# An antibody Fv against an eL8/eL30/eS12/Gadd45 domain protein

The target is a ribosomal protein eL8/eL30/eS12/Gadd45 domain-containing protein from Eubacteriales.

Target sequence: MKDKVFNYLGLAARGRLIVNGYNTCIFMAGKGKIKLIIMAEDLSENSAKKMIKLAKSRNIPYRVYGDKESLSHITGRTDSGIFGITDENITKVILEEIDHKKS

Starting heavy chain (HC) and light chain (LC), each numbered sequentially: VH: EVQLVQSGAEVKKPGASVKVSCKASGYDFTYYRMHWVRQAPGQGLEWIGGISTFSGKAFYRRKFQGRVTMTADTSTSTVYMELSSLRSEDTAVYYCARSQWSLRKALDYWGQGTLVTVSS VL: DVQVTQSPSSLSASVGDRVTITCRSSQSVDKDDPFVSLSWYLHKPGKAPQLLIYEISNRASGVPDRFSGSGSGTDFTLTISSLQPEDFATYYCQQGTVNSSTFGQGTKVEIK

The predicted pose of the binder on its target:
Amino acid sequence: MKDKVFNYLGLAARGRLIVNGYNTCIFMAGKGKIKLIIMAEDLSENSAKKMIKLAKSRNIPYRVYGDKESLSHITGRTDSGIFGITDENITKVILEEIDHKKS
Amino acid sequence: EVQLVQSGAEVKKPGASVKVSCKASGYDFTYYRMHWVRQAPGQGLEWIGGISTFSGKAFYRRKFQGRVTMTADTSTSTVYMELSSLRSEDTAVYYCARSQWSLRKALDYWGQGTLVTVSS
Amino acid sequence: DVQVTQSPSSLSASVGDRVTITCRSSQSVDKDDPFVSLSWYLHKPGKAPQLLIYEISNRASGVPDRFSGSGSGTDFTLTISSLQPEDFATYYCQQGTVNSSTFGQGTKVEIK
């Protein structure tokens, strides 16, 4: 009974299908490479508002899942509250798990 | 199936402390948050605080800061809430309840409640 | 701290009636903001509270479709379209934020 979302995030990190950090996610979103944004629960309000605005303007799905400590443990990316998934297939399965959907 | 089983009723004198346990089963304990909510007689529900069972980091309603401590034991899948310097107005049923990330902090499963009575 | 106020404090209704309970928050809740949530619970004496609605309008698993939630901004509504005998309970709304949670004071629904 492990958390499937964290398992997929770990897989994405090992497969180099994830980027992290506010500035990197903005840059990669500008290149159309971000398919899903995951934000930590304890992300600062200013960073969250800016990232949501960007995600909305580019029609990128976004979710809150985990906190900085749990996400850092799973992804191996320290001190980061924003993650961008660059793969469509992993994005699909993550959203299905978060949203409790099967398609 | 998800179950949250709490310790039994307690009777305490003013000034004492009480420690209530909440044992979880049927899910991965470390990937959810646990919350404590109480209901005093004739009153509504009151959120006390919560704890990340992954990190052990707790967060408390300001009213309880300094009097409440929440801890988690991953080896037994148990969360504890200790409330100190008890007063008569702390008489209440205390519930544990879990939240998961995908339900945006909604409390989807609740323990059966623990009556704590504070009387002289 | 966020203030959450419910109305009415109590009401009496008959089986089959449409019941509406409102919840007002001092802080705006945007459904597109994943950091803030608004939920509804049912609580009967001697039992644990039960989640009815999460994220303003989503029914929790096993909750009958006569329960619905709606609203935006600071004003939210729980509707019971046709009150049943088992719906006699106290109802609470709850607003959650990053490190805090606030319940409304409750609405007691009594069956005539």
């Amino acid at each position: 009974m492990k958390d499937k979302v964290f398992n997929y995030l770990g897989l994405a990190a090992r497969g180099r299908l994830i980027v992290n950090g506010y500035n990197t996610c903005i840059f990669m979103a500008g290149k159309g490479k971000i398919k899903l944004i995951i934000m930590a629960e304890d992300l600062s309000e200013n960073s969250a508002k800016k990232m949501i605005k960007l995600a909305k303007s580019r029609n990128i799905p976004y979710r809150v899942y985990g906190d900085k400590e749990s996400l850092s443990h799973i992804t191996g990316r320290t001190d980061s509250g924003i993650f961008g998934i660059t793969d469509e297939n992993i994005t699909k399965v993550i959203l299905e798990e978060i949203d409790h959907k099967k398609s | 199936e998800v179950q949250l089983v709490q310790s039994g009723a307690e009777v305490k004198k003013p000034g004492a402390s009480v420690k209530v346990s909440c044992k979880a089963s049927g899910y991965d304990f470390t990937y959810y948050r646990m919350h404590w909510v109480r209901q005093a007689p004739g009153q509504g529900l009151e959120w006390i605080g919560g704890i990340s069972t992954f990190s052990g980091k707790a967060f408390y309603r300001r009213k309880f800061q300094g009097r409440v401590t929440m801890t988690a034991d991953t080896s037994t899948s148990t969360v504890y809430m200790e409330l100190s310097s008890l007063r008569s107005e702390d008489t209440a049923v205390y519930y544990c309840a879990r939240s998961q990330w995908s339900l945006r902090k909604a409390l989807d499963y609740w323990g059966q409640g623990t009556l704590v009575t504070v009387s002289s | 701290d966020v203030q959450v106020t419910q109305s009415p404090s109590s009401l009496s209704a008959s089986v089959g009636d449409r019941v509406t309970i409102t919840c007002r928050s001092s802080q705006s809740v945007d459904k597109d903001d994943p950091f803030v949530s608004l939920s509804w619970y049912l609580h009967k004496p001697g039992k644990a509270p039960q989640l009815l609605i999460y994220e303003i309008s989503n029914r929790a698993s096993g909750v009958p479709d006569r329960f619905s939630g709606s609203g935006s901004g600071t004003d939210f509504t729980l509707t019971i379209s046709s009150l049943q005998p088992e719906d006699f309970a106290t109802y609470y709304c709850q607003q959650g934020t990053v490190n805090s949670s606030t319940f409304g004071q409750g609405t007691k629904v009594e069956i005539k």

All structures and outcomes here are computed predictions, and binding has not been measured.

## The first LC loop

What happens with valine in place of both LC Pro34 and LC Phe35? The proline rests against target Ile52, Tyr62 and Val64, and the phenylalanine against target Met39, Glu41, Leu43, Ala48, Ile52 and Val64.

This trial comes out far behind the starting design in the prediction, and the changes are dropped. The antibody cannot be placed reliably on the target. Valines probably cover this largely hydrophobic patch poorly, though the trial cannot divide the loss between them.

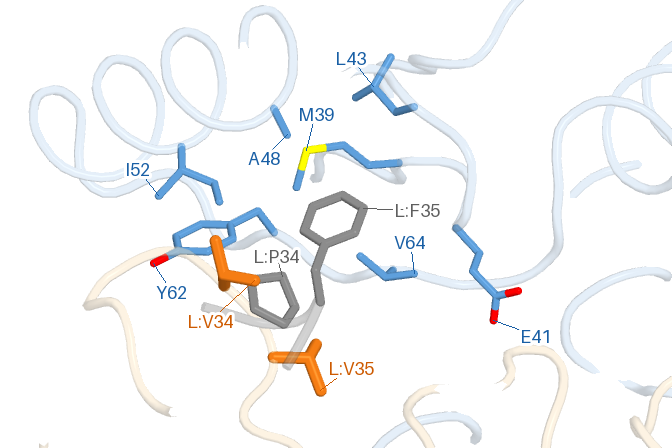
Valine in place of LC Pro34 and LC Phe35, overlaid on the earlier pose near target Met39, Ile52 and Tyr62, with old side chains gray, new ones orange and target residues blue. The close-ups each come from a single predicted structure, whose polar contacts are dashed; only those that persist from model to model count as bonds in the text.

What about isoleucine in place of LC Phe35 alone, exchanging the ring on that patch for a branched side chain?

Predicted binding is weaker than for the starting design, so phenylalanine stays. Isoleucine keeps only target Ala48 as a partner. Elsewhere, HC Arg33 gains packing against target Glu41, and LC Gln27 hydrogen-bonds to target Glu45. Hydrophobicity alone seems insufficient without the ring's breadth.

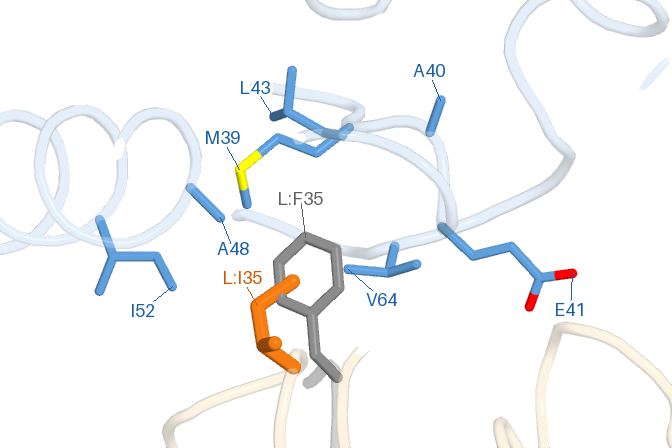
Isoleucine in place of LC Phe35, with target Met39, Glu41, Ala48, Ile52 and Val64.

## The first and second HC loops, and LC Pro34

How does the design fare with asparagine in place of HC Asp28 and tyrosine in place of HC Phe54? The aspartate touches target Lys2, while the phenylalanine lies along target Glu69, Ser70 and His73 in a helix.

Computed binding is about the same, and neither change is kept. Asparagine hydrogen-bonds to the backbone of target Met1. Tyrosine meets the same helix residues, suggesting that its hydroxyl adds little to the ring's contribution.

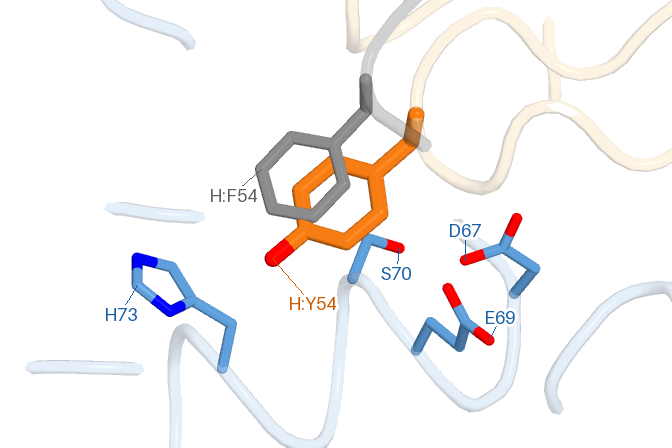
Tyrosine in place of HC Phe54, beside target Glu69, Ser70 and His73.

What does aspartate do in place of LC Pro34, which contacts target Ile52, Tyr62 and Val64?

Computed binding goes down sharply from the starting design, and proline stays. No dependable pose emerges. A likely difficulty is the cost of stripping water from a charged group to set it against nonpolar side chains.

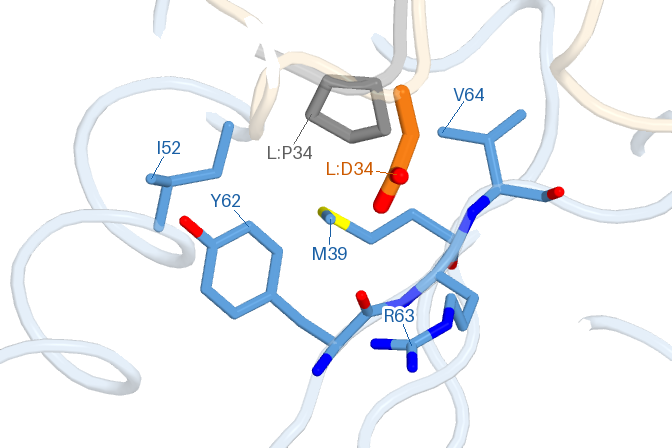
Aspartate in place of LC Pro34, overlaid on the earlier pose near target Ile52, Tyr62 and Val64.

And uncharged threonine in place of LC Pro34, facing the same target residues?

Predicted binding is again far weaker, the pose is uncertain, and the change is discarded. Charge therefore seems unlikely to be the whole explanation. Proline restricts the backbone as well as offering a nonpolar ring, so it may hold the loop in a shape that fits.

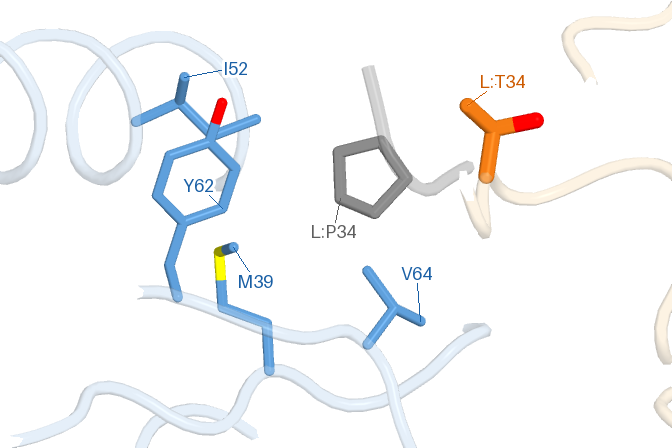
Threonine in place of LC Pro34, with target Met39, Ile52, Tyr62 and Val64.

What follows from serine in place of HC Asp28, removing a negative charge beside target Lys2?

The prediction comes out about level, and the starting design remains the best design so far. Like asparagine, serine hydrogen-bonds to the backbone of target Met1. The aspartate's charge appears dispensable.

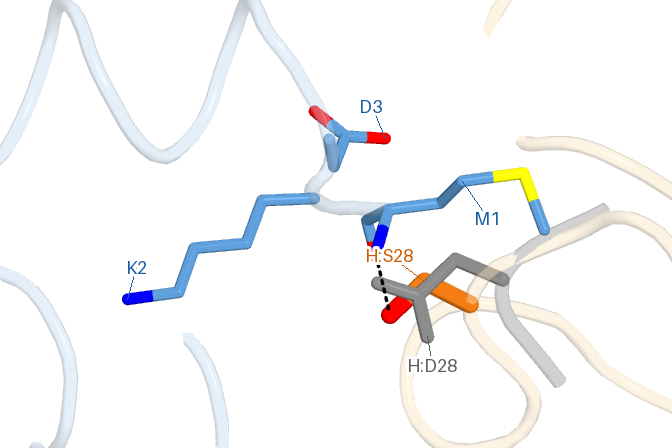
Serine in place of HC Asp28, near target Met1, Lys2 and Asp3.

## The third loops and their neighbors

What happens with glycine in place of HC Ser102 and lysine in place of LC Val98? The serine touches target Ile98 and hydrogen-bonds to target His100, while the valine only grazes target Glu41 and Asp42.

This trial comes out ahead in the prediction, and both changes enter the best design so far. Glycine just brushes target Tyr65, Ile98 and Lys101, while lysine hydrogen-bonds to the backbone of target Glu41 and Leu43. Lysine's long side chain plausibly brings its amine to carbonyls that valine cannot use, and glycine may let its loop relax. Neither can be credited separately.

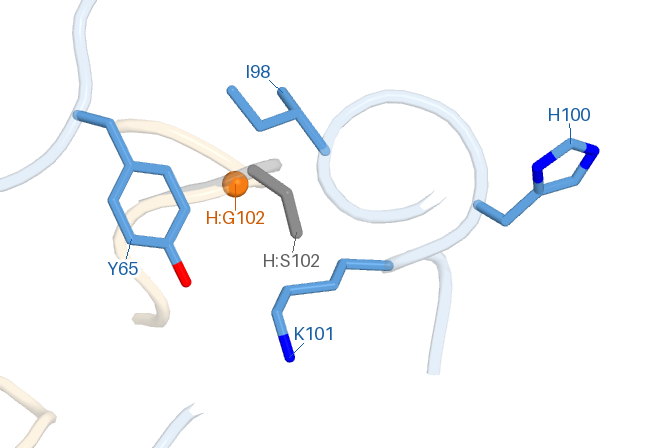
Glycine in place of HC Ser102, with target Tyr65, Ile98, His100 and Lys101.

In this new design, what comes of glycine in place of HC Asp28, which now only skims target Met1 and Lys2?

Predicted binding is essentially unchanged, so aspartate stays. Glycine makes faint contact with target Lys2. LC Asp32 loses its packing against target Lys56, and LC Lys98 its hydrogen bond to the backbone of target Glu41, without evident cost. HC position 28 looks peripheral.

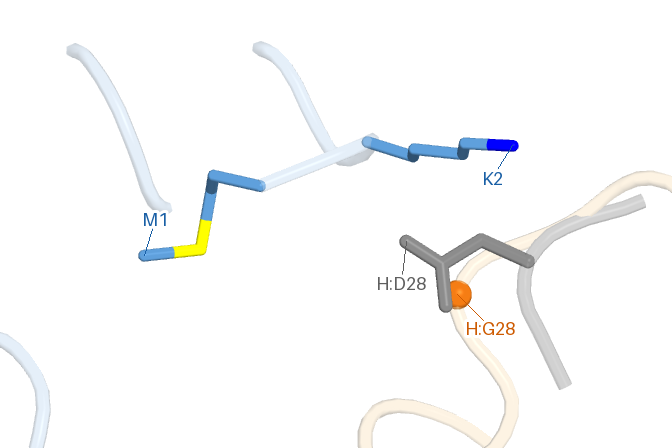
Glycine in place of HC Asp28, beside target Met1 and Lys2.

What if leucine stands in place of both HC Lys105 and LC Phe35? The lysine forms a salt bridge with target Glu41, and the ring now covers target Met39, Glu41, Ala48 and Val64.

Computed binding goes down steeply from the best design so far, and both changes are dropped. HC Leu105 scarcely reaches target Glu41, LC Leu35 loses target Met39, and LC Lys98 loses its bond to the backbone of target Glu41. The missing charge, the missing ring or both could be responsible.

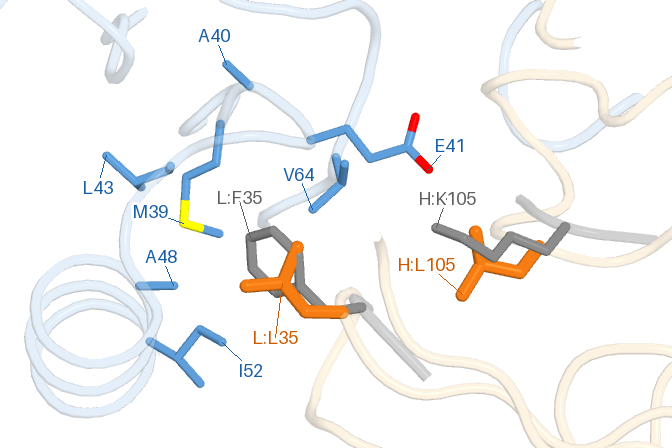
Leucine in place of HC Lys105 and LC Phe35, with target Met39, Glu41, Ala48 and Val64.

How about tryptophan in place of HC Arg33, with aspartate in place of HC Gly102? The arginine forms a salt bridge with target Glu41, and the glycine lightly touches target Tyr65, Ile98 and Lys101.

The pair comes out far behind the best design so far in the prediction and is set aside. There is no trustworthy pose to inspect. Tryptophan cannot reproduce the salt bridge, and aspartate adds bulk and charge where there was no side chain, so either might disturb the fit.

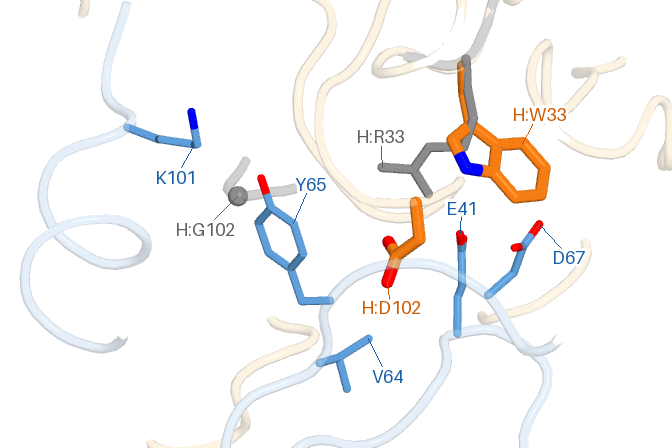
Tryptophan in place of HC Arg33 and aspartate in place of HC Gly102, overlaid on the earlier pose near target Glu41, Tyr65 and Lys101.

What is the effect of asparagine in place of HC Asp108, which has only a glancing contact with target Ser103?

Predicted binding is far weaker than for the best design so far, so aspartate is retained. The antibody's placement becomes uncertain, a result that the old contact does not explain. Sitting at the base of the third HC loop, the aspartate may support that loop's shape.

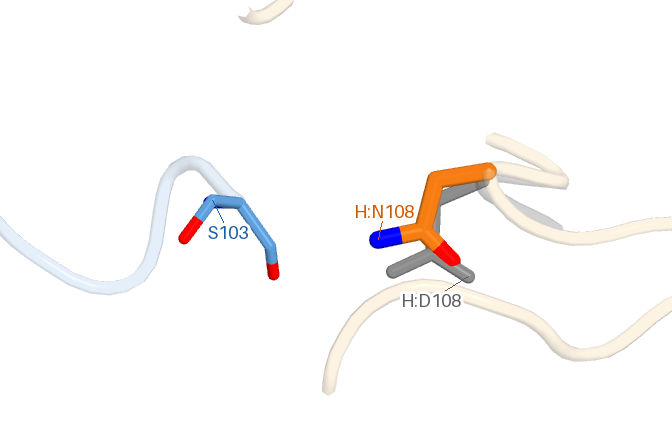
Asparagine in place of HC Asp108, overlaid on the earlier pose near target Ser103.

## The second HC loop and the target's acidic loops

What does tyrosine do in place of HC Ser52, a small residue hydrogen-bonded to target Asp67?

Computed binding goes up, and tyrosine joins the best design so far. It hydrogen-bonds to target Glu41 and lies against target Glu41, Asp42 and Asp67. LC Lys98 gains contact with target Glu45, while HC Lys105 loses its salt bridge to target Glu41. The ring probably fills space that serine leaves open, while carrying a hydroxyl suited to these acidic surroundings.

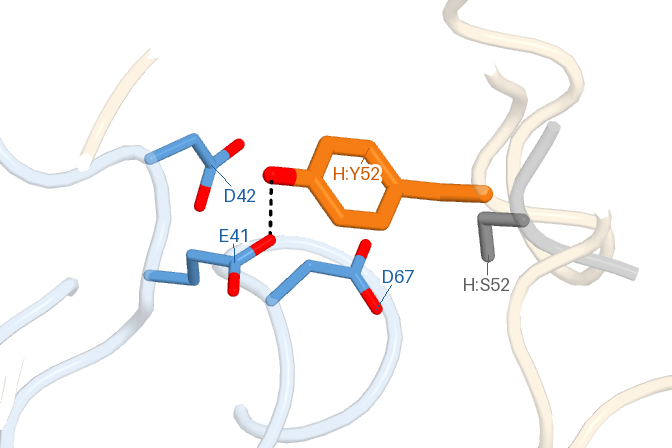
Tyrosine in place of HC Ser52, among target Glu41, Asp42 and Asp67.

## The first loop of each chain

With that tyrosine present, what happens with serine in place of LC Phe35, whose ring meets target Met39, Glu41, Ala48, Ile52 and Val64?

This trial comes out far behind in the prediction, with no reliable pose, and phenylalanine stays. A small polar side chain presumably leaves the hydrophobic patch uncovered. Every replacement tried here is consistent with a need for the broad ring.

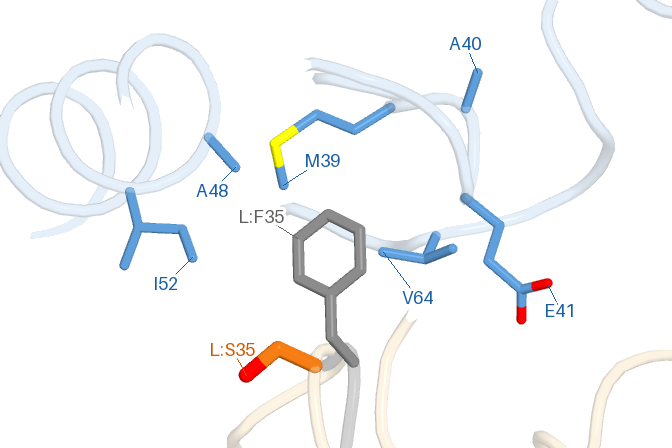
Serine in place of LC Phe35, overlaid on the earlier pose near target Met39, Ala48, Ile52 and Val64.

What about lysine in place of HC Tyr31, which leans on target Phe6?

Computed binding holds about level with the best design so far, and the change is not carried forward. Lysine also rests against target Phe6, perhaps because the hydrocarbon part of its side chain can stand in for the ring.

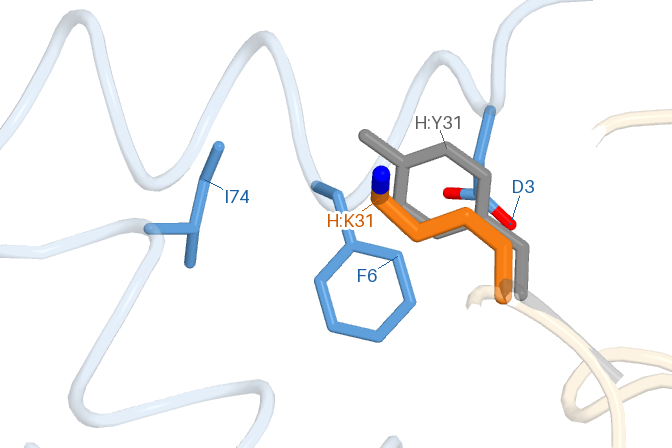
Lysine in place of HC Tyr31, with target Asp3, Phe6 and Ile74.

How does valine fare as a single change in place of LC Pro34, which now touches target Ile52, Tyr62, Arg63 and Val64?

Predicted binding is weaker than for the best design so far, and proline is kept. Valine retains target Tyr62 and Val64 but loses target Ile52 and Arg63. The salt bridge from LC Asp32 to target Lys56 disappears, although HC Lys105 regains its bridge to target Glu41. Since even a nonpolar substitute falls short, proline's shape and rigidity probably matter.

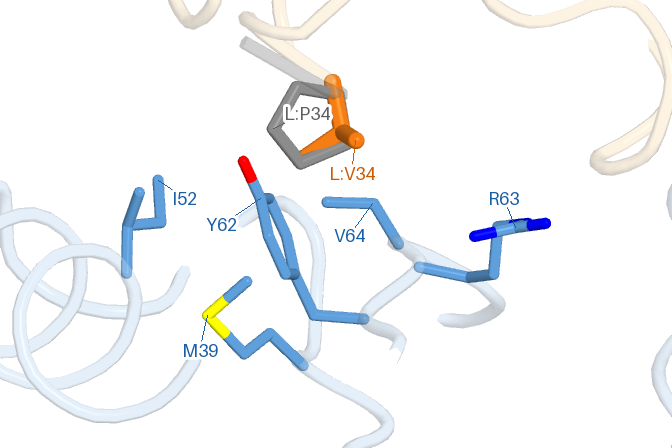
Valine in place of LC Pro34, with target Ile52, Tyr62, Arg63 and Val64.

## The whole interface

The best design overall carries tyrosine in place of HC Ser52, glycine in place of HC Ser102 and lysine in place of LC Val98. Its predicted binding is far stronger than the starting design's, and its interface is modelled with confidence.

Final sequence: VH: EVQLVQSGAEVKKPGASVKVSCKASGYDFTYYRMHWVRQAPGQGLEWIGGIYTFSGKAFYRRKFQGRVTMTADTSTSTVYMELSSLRSEDTAVYYCARSQWGLRKALDYWGQGTLVTVSS VL: DVQVTQSPSSLSASVGDRVTITCRSSQSVDKDDPFVSLSWYLHKPGKAPQLLIYEISNRASGVPDRFSGSGSGTDFTLTISSLQPEDFATYYCQQGTKNSSTFGQGTKVEIK

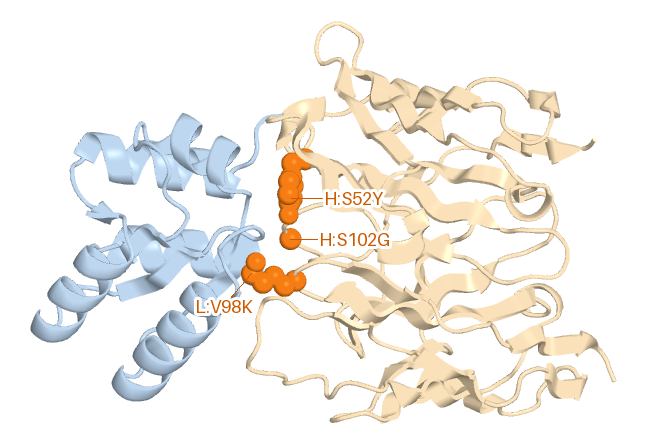
The final complex, with the target pale blue, the binder pale orange and the side chains that differ from the start as orange spheres.

So what does this target want from a binder? On the hydrophobic patch around target Met39, Ile52, Tyr62 and Val64, the predictions favor rigid LC Pro34 beside broad, aromatic LC Phe35. Around target Glu41, Asp42 and Asp67, they favor hydrogen-bond donors with reach: HC Tyr52, accompanied by positively charged HC Arg33, HC Lys57 and LC Lys98. Of these, only the tyrosine's benefit is isolated, while LC Lys98 arrives together with HC Gly102, whose backbone ends up hydrogen-bonded to target His100.

Aromatic rings also cover the target helix at HC Phe54 and the region around target Tyr65 at HC Trp101, though the tryptophan is untested. HC positions 28 and 31 tolerate the changes tried. The predictions favor leaving the LC proline and phenylalanine intact, above all avoiding small polar or acidic substitutes, and keeping HC Asp108 despite its slight contact with the target.